# Editing a helical minibinder against a bacterial VOC domain protein

The target is a bacterial protein containing a VOC (vicinal oxygen chelate) domain. Its binding site is a surface of β-strands, mixing hydrophobic and polar side chains, bordered by loops and a short stretch of helix.

Target sequence: MENNWKFHHMAVVVRDMDKAVEYCQSLGIVQFQPEFMLDSSTFIDYKVHGKTPNTIDKTRMRFIQIGSFQVELIQPVEGEPICKEFLKNEGEGTHHIAFIVDDLEGETAELVEKGIPVIAKAKIQNGVSFAYFDTRKVGNVIIELMQPAK

Starting minibinder, 66 residues: SEAQKFKGLVMIYYQVHPDSNTAEEMLEKLDELFEKYVEIVKDDPDELKLAEEIYEELRNFIIANS

In silico complex, binder last:
């Protein structure tokens, strides 16, 4: 089976965004995008482990560029975003790698057929959709797939 | 805040649409989302001011990185 996933970023979960940014700056990293908050109240059909969450989940996010490599710093700040579970169990570290796909629904169906669980998924009000897959069996790294708005 | 939701929607859209010709499309999307959020917060002067400040920040970011 041929895979046409386009690499987008590696995500690192941190306890303190401001300290993480300061440390990155001390290493000479200078290409920072504006920080933003991903708020699950802007999600449609949001599922986590197959269930609609009872919480509003909020995660601070900041993209940085290191050469040709894009890193997303993420910090859970409210509710039960899936990176909070990782932070509790594993501490800080690489949470997921993310790819852009043309057909998220089709890619999800193929991974599920292979027995790969879906950790979380949603559509966002701006037309973007995403899903996280439990691929931690090897390397303890989650895969995220994202689909652009059509 | 509603203004922060607006910022998040624009930034996520920007991330997943990395085309070389995205500046014009991104500015149109920014305006579309901004107009929607202005209607939501129009009776809250502090939220409206925050949304306008975020709009200018994101507009400048999009232009600088196109």
């Amino acid at each position: 089976m041929e895979n046409n996933w386009k690499f987008h970023h590696m995500a690192v979960v941190v306890r303190d965004m401001d300290k993480a940014v300061e440390y990155c700056q001390s290493l000479g990293i200078v290409q920072f995008q504006p920080e933003f908050m991903l708020d699950s109240s802007t999600f449609i059909d949001y599922k986590v482990h197959g269930k609609t969450p009872n919480t509003i989940d909020k995660t601070r996010m900041r993209f940085i560029q290191i050469g040709s490599f894009q890193v997303e710093l993420i910090q859970p700040v409210e509710g039960e975003p899936i990176c909070k579970e990782f932070l509790k169990n594993e501490g800080e570290g690489t949470h997921h790698i993310a790819f852009i796909v043309d057909d998220l629904e089709g890619e999800t169906a193929e991974l599920v057929e292979k027995g790969i669980p879906v950790i979380a998924k949603a559509k966002i009000q701006n037309g973007v959709s995403f899903a996280y897959f439990d691929t931690r069996k090897v390397g303890n790294v989650i895969i995220e797939l994202m689909q652009p708005a059509k | 805040s509603e203004a922060q939701k607006f910022k998040g929607l624009v930034m996520i859209y920007y991330q997943v649409h990395p085309d070389s010709n995205t500046a014009e499309e991104m500015l149109e999307k920014l305006d579309e989302l901004f107009e929607k959020y202005v209607e939501i917060v129009k009776d809250d002067p502090d939220e409206l001011k925050l949304a306008e400040e975020i709009y200018e920040e994101l507009r400048n970011f999009i232009i600088a990185n196109s």

The binder's first helix supplies most of the interface. Its M11, I12 and V16 cover a nonpolar patch that includes target F36, L38 and V128, with polar contacts on either side. All structures and outcomes here are computed, and none is measured. Each candidate is made from the best design so far, the template, and compared with it.

## E57->T

Binder E57, in helix 3, grazes target P34. With threonine here, predicted affinity falls sharply. The candidate cannot be placed reliably on the target. So faint a contact hardly explains this, but β-branched threonine may weaken the helix.

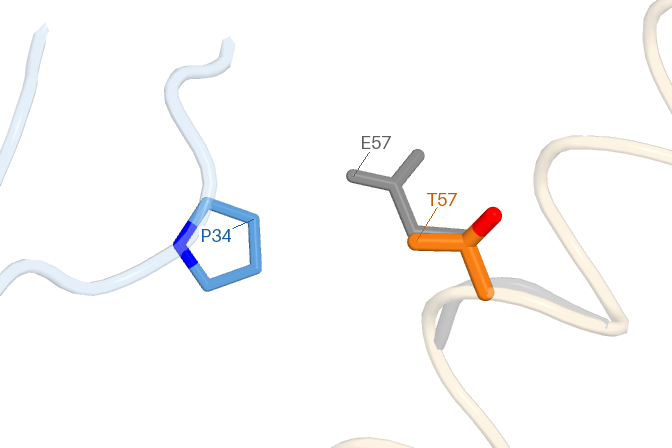
E57->T laid onto the template's pose near target P34, with the old side chain gray, the new one orange and target residues blue. In every panel, a dashed line is a polar contact in that particular model; the description keeps to bonds found in a majority of the models.

## K7->W

Binder K7, in helix 1, hydrogen-bonds to the backbone of target E35 and lies against F36. With tryptophan in place, the binder is predicted to fall far short of the template. No dependable pose emerges. A rigid indole probably cannot reproduce lysine's flexible reach to that backbone.

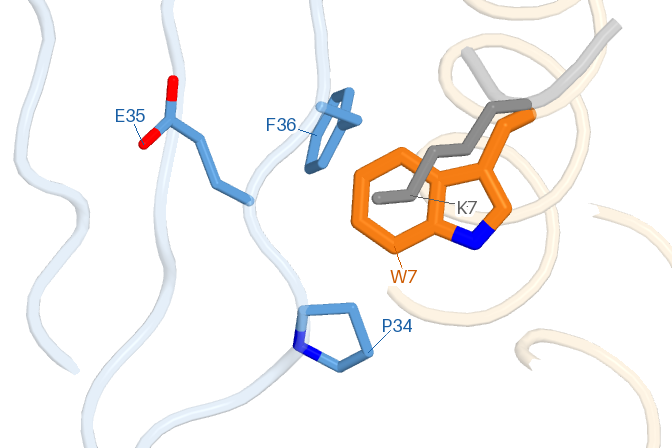
K7->W overlaid on the template's pose beside target P34, E35 and F36.

## Q15->L

Binder Q15, in helix 1, hydrogen-bonds to target H8, Q33 and Q70 and rests against H8 and F63. The call for leucine is that modelled binding is steeply down. Its placement is uncertain, plausibly because a hydrocarbon side chain leaves these polar groups without a partner.

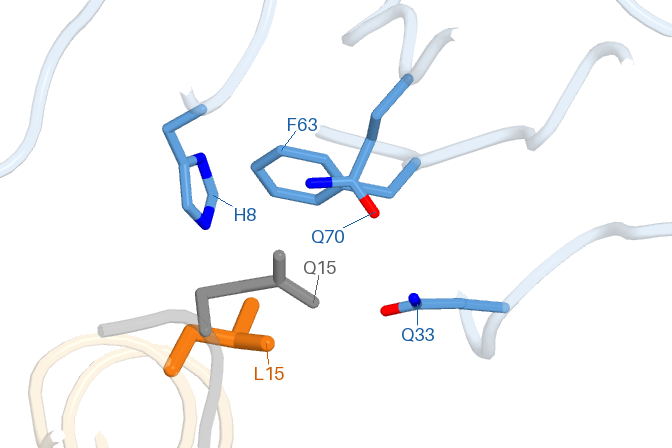
Q15->L overlaid on the template's pose among target H8, Q33, F63 and Q70.

## Y14->E

Binder Y14, in helix 1, only brushes target Q33. Glutamate here is expected to impair binding severely. There is no trustworthy complex to inspect, though the lost ring may matter more to the binder's own packing than to the interface.

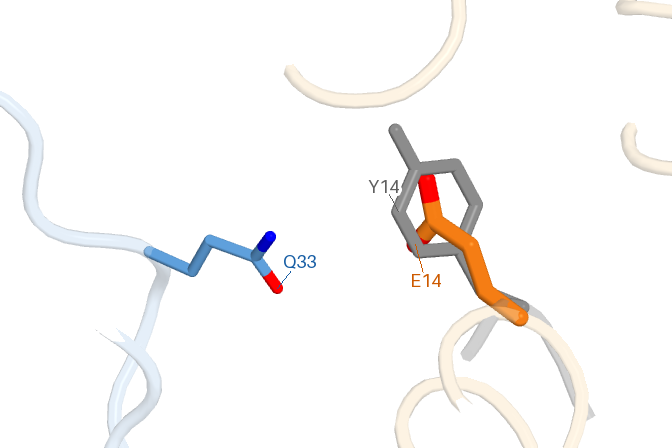
Y14->E overlaid on the template's pose near target Q33.

## P18->D

Binder P18 ends helix 1, just within reach of target K6. When it becomes aspartate, computed affinity drops a long way. An acid near a lysine looks attractive, yet no convincing pose results, and the contacts leave the loss unexplained.

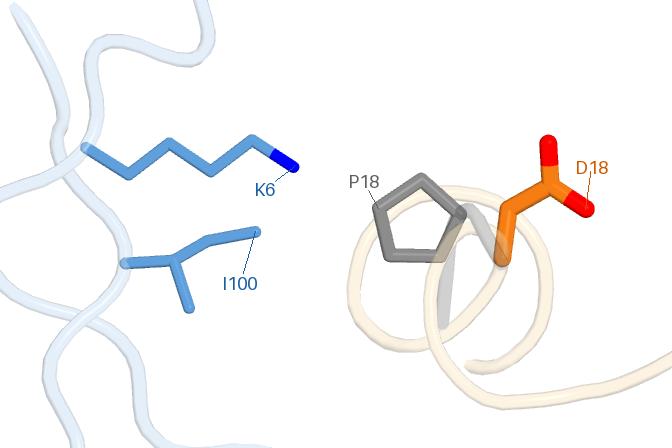
P18->D overlaid on the template's pose near target K6 and I100.

## M26->L

Binder M26 sits in helix 2 and has no persistent contact with the target. With leucine in place, the binder is predicted to outperform the template, and this candidate becomes the new template.

L26 also stays off the target, while binder H17 loses its contacts with target P148 and A149. That does not explain a gain. Leucine may fit better between the helices and steady the binding face.

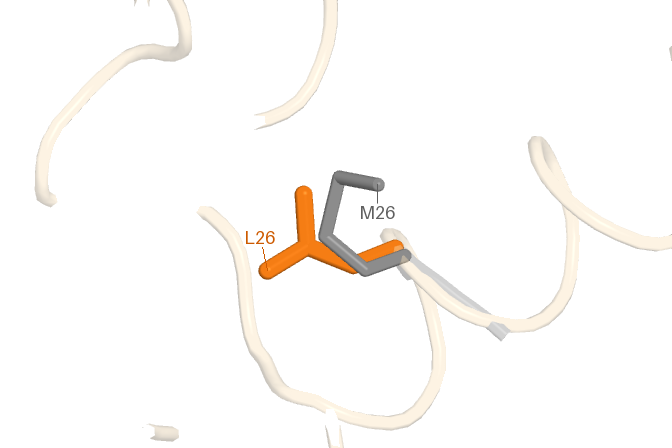
M26->L, with no target residue close enough to be drawn.

## K5->R

Binder K5, early in helix 1, lies against target D39 and T42 and hydrogen-bonds to S41. For arginine, the prediction is that binding is down.

R5 keeps those contacts and adds a salt bridge to D39, but it also comes close to target K58, and binder Q15 loses a hydrogen bond to target H8. Repulsion and the lost bond may together outweigh the new ion pair.

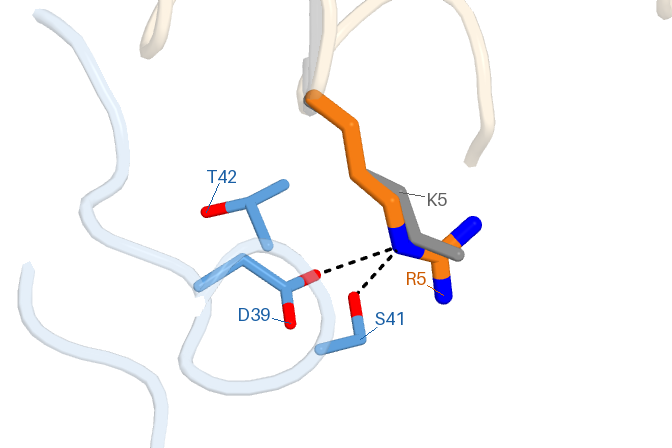
K5->R beside target D39, S41 and T42.

## Y14->F

This edit removes just the hydroxyl from binder Y14, which skims target Q33. It is expected to weaken binding greatly.

F14 skims Q33 too. Binder H17 regains target P148 and A149, but binder Q15 loses a hydrogen bond to H8, and binder P18 comes away from P148. The hydroxyl may help position this end of the helix. A ring alone seems insufficient.

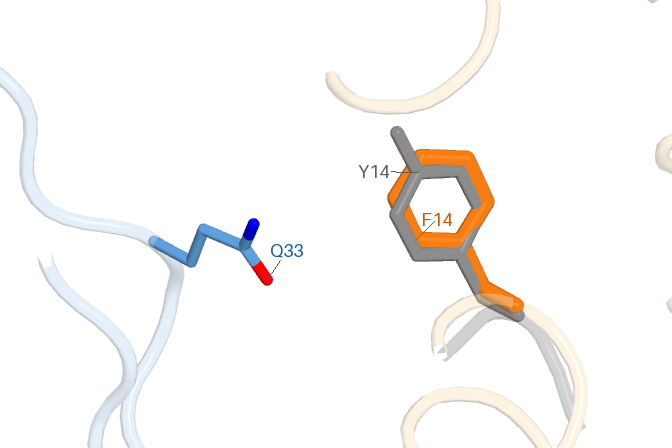
Y14->F beside target Q33.

## F61->E

Binder F61 reaches from helix 3 to cover target Q33 and P34. On changing it to glutamate, modelled affinity falls heavily. E61 still meets P34 but loses Q33. A smaller, charged group is probably a poor substitute for a broad aromatic face over this proline.

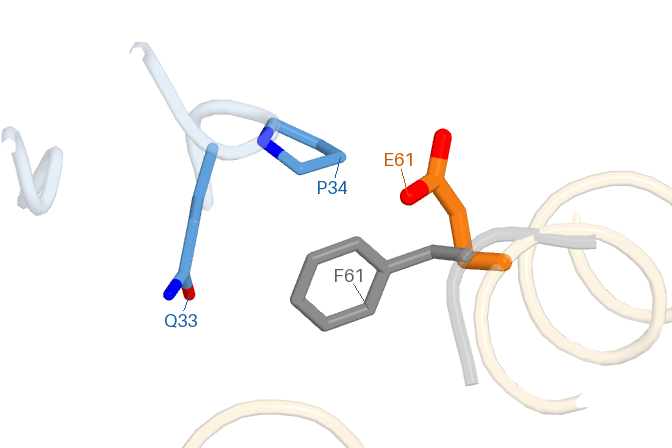
F61->E beside target Q33 and P34.

## L9->I

Binder L9, in helix 1, nestles against target T42 and N126, and its backbone hydrogen-bonds to N126. With isoleucine in place, the binder roughly matches the template in predicted binding, and the edit is not kept.

I9 preserves these contacts and also touches target Q125. The position seems to accept either isomer, perhaps because the hydrogen bond comes from the main chain.

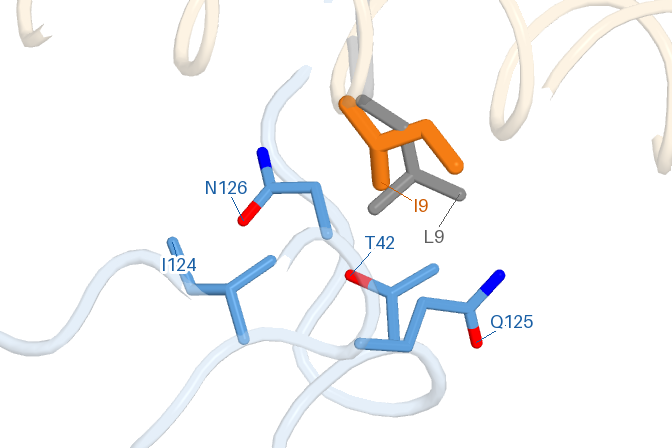
L9->I among target T42, I124, Q125 and N126.

## E57->W

Binder E57, with its glancing contact to target P34, now becomes tryptophan. The computed verdict is that binding is far down.

W57 does settle against P34, but the binder shifts, and its Q15 loses packing against target H8 along with hydrogen bonds to H8 and Q70. The bulky ring appears to gain a peripheral contact at the expense of the polar cluster.

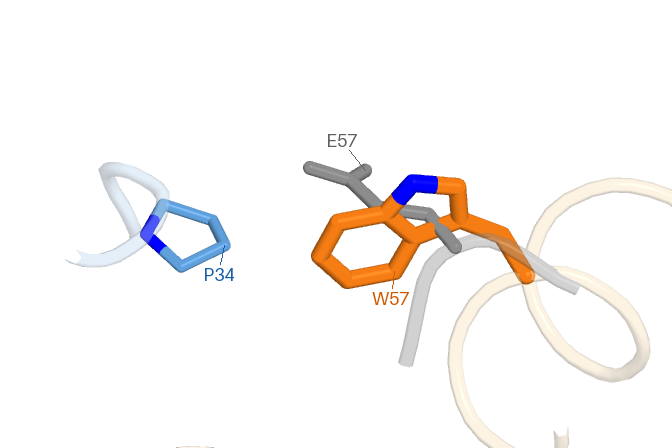
E57->W beside target P34.

## K5->F

Phenylalanine replaces binder K5, the partner of target D39, S41 and T42. This is predicted to damage binding badly. No reliable arrangement is found. The ring offers neither a donor for S41 nor a positive charge near D39, so it probably suits this polar rim poorly.

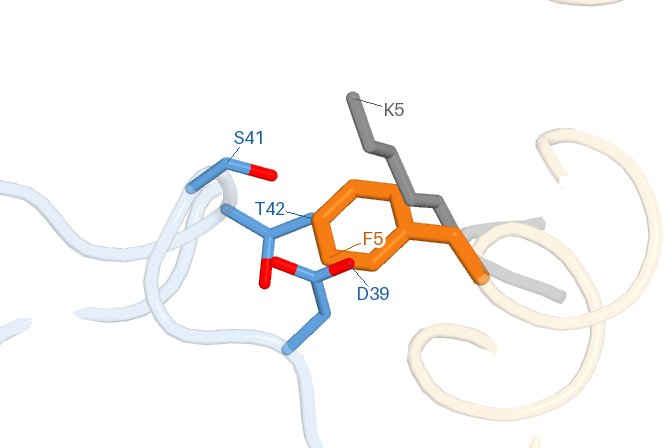
K5->F overlaid on the template's pose beside target D39, S41 and T42.

## Q15->K

Binder Q15 sits among target H8, Q33, F63 and Q70. With lysine substituted, predicted affinity falls.

K15 keeps the hydrogen bonds to Q33 and Q70, the backbone bond to H8 and the packing, and also leans on Q33. The side-chain bond to H8 is gone. Glutamine's amide can both donate and accept, whereas lysine's ammonium only donates, which may explain the difference.

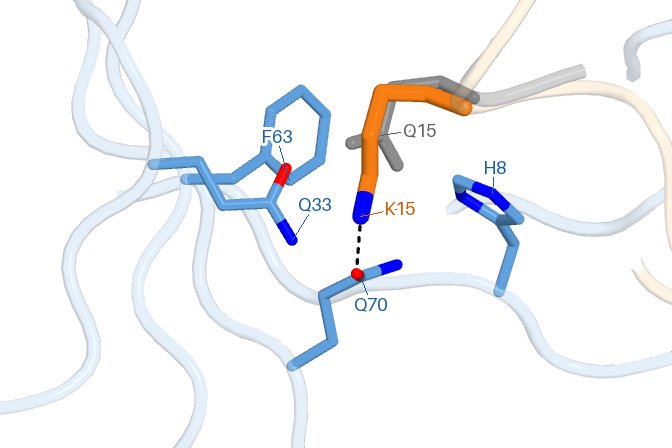
Q15->K among target H8, Q33, F63 and Q70.

## Q15->L on the L26 template

Leucine again replaces binder Q15, the hydrogen-bond partner of target H8, Q33 and Q70, now with L26 present. The candidate is predicted to trail the template by a wide margin. Once more its pose is unresolved. Set beside lysine's smaller loss, this suggests that side-chain polarity matters here.

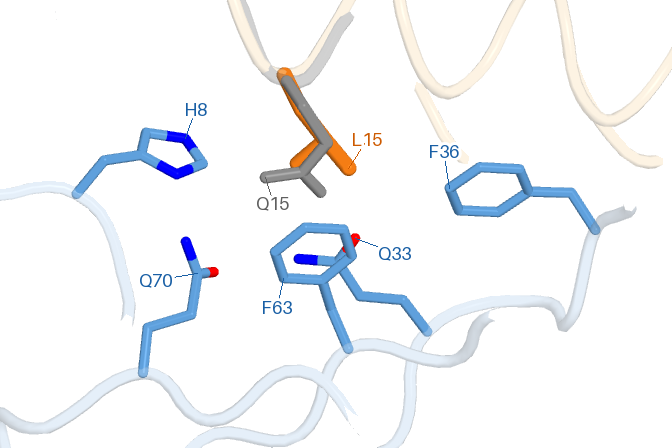
Q15->L overlaid on the template's pose among target H8, Q33, F36, F63 and Q70.

## L33->V

Binder L33, in helix 2, makes no lasting contact with the target. The call for valine is that computed binding is sharply down. No credible pose remains to explain it. Valine is shorter and less comfortable in a helix, so it may loosen the bundle behind the interface.

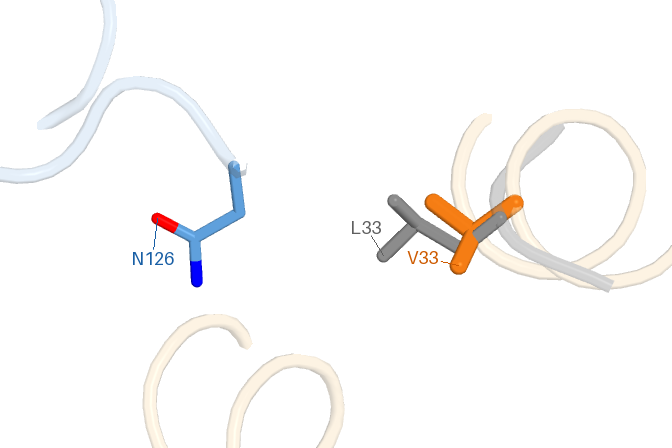
L33->V overlaid on the template's pose, with target N126.

## P18->K

In the current template, binder P18 rests against target P148. Lysine here is expected to improve binding, and the edit is carried forward alongside L26.

K18 hydrogen-bonds to target Q70, and binder H17 recovers its contacts with P148 and A149. Meanwhile binder Y13 leaves A149 and binder Q15 loses its side-chain bond to H8. Since aspartate fared poorly on the earlier template, removing proline is unlikely to be the whole story. A long donor that reaches Q70 probably contributes.

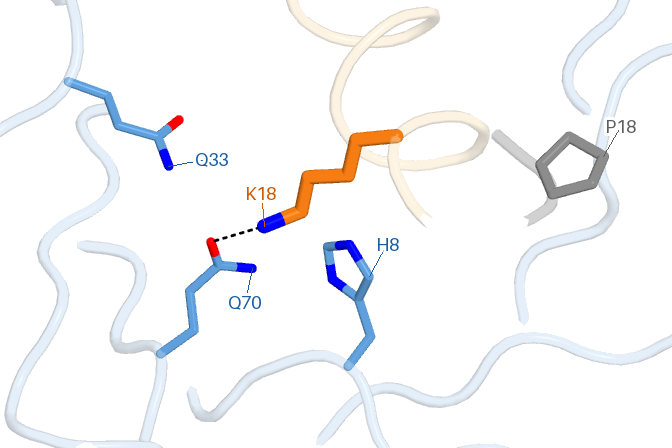
P18->K near target H8, Q33 and Q70, with the old binder laid onto the new pose.

## E57->G

Glycine removes the side chain of binder E57, still at the fringe of target P34. Predicted affinity falls steeply, and the template stands. The candidate has no well-defined placement, perhaps because glycine destabilizes helix 3. With threonine and tryptophan also costly, glutamate may have a structural role that its target contact does not reveal.

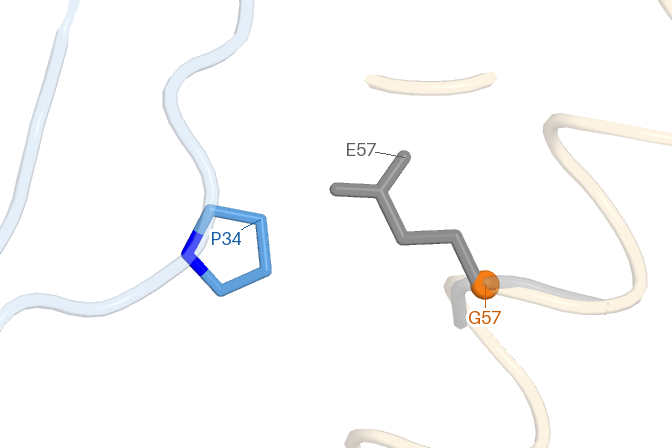
E57->G overlaid on the template's pose near target P34.

## The final design: M26->L/P18->K

The best design carries M26->L/P18->K. It is predicted to bind far better than the start, with a confidently modelled interface.

Final sequence: SEAQKFKGLVMIYYQVHKDSNTAEELLEKLDELFEKYVEIVKDDPDELKLAEEIYEELRNFIIANS

In this complex, binder D19, in the loop after helix 1, forms a salt bridge with target K6, and binder V16 touches target I100 instead of M146. Neither change can be assigned to a single edit.

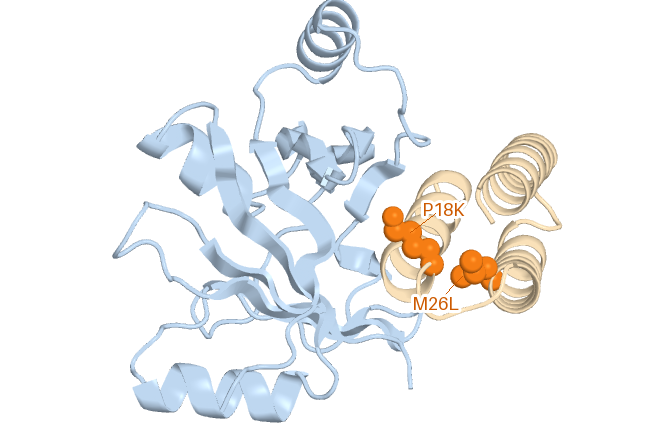
The final complex, with the target pale blue, the binder pale orange and the side chains from M26->L/P18->K as orange spheres.

## What this target wants from a binder

The predictions favor a helix with a nonpolar middle and polar contacts toward both ends. Binder M11, I12 and V16 cover target P34, F36, L38, I100, V128 and P148, although no edit tests them. Binder position 9 takes leucine or isoleucine.

Near the start of the helix, they favor lysine at binder position 5, facing target D39 and S41, and at position 7, reaching the backbone of target E35. Near its end, they favor glutamine at position 15, among target H8, Q33 and Q70, and lysine at position 18, donating to Q70. From helix 3, aromatic F61 covers target Q33 and P34.

Binder residues with little or no target contact matter too, with Y14, L26, L33 and E57 each preferred over the alternatives tried. The predictions argue against hydrophobic replacements at binder positions 5, 7 and 15, acids at 14, 18 and 61, bulk at 57, and edits likely to loosen the supporting helices.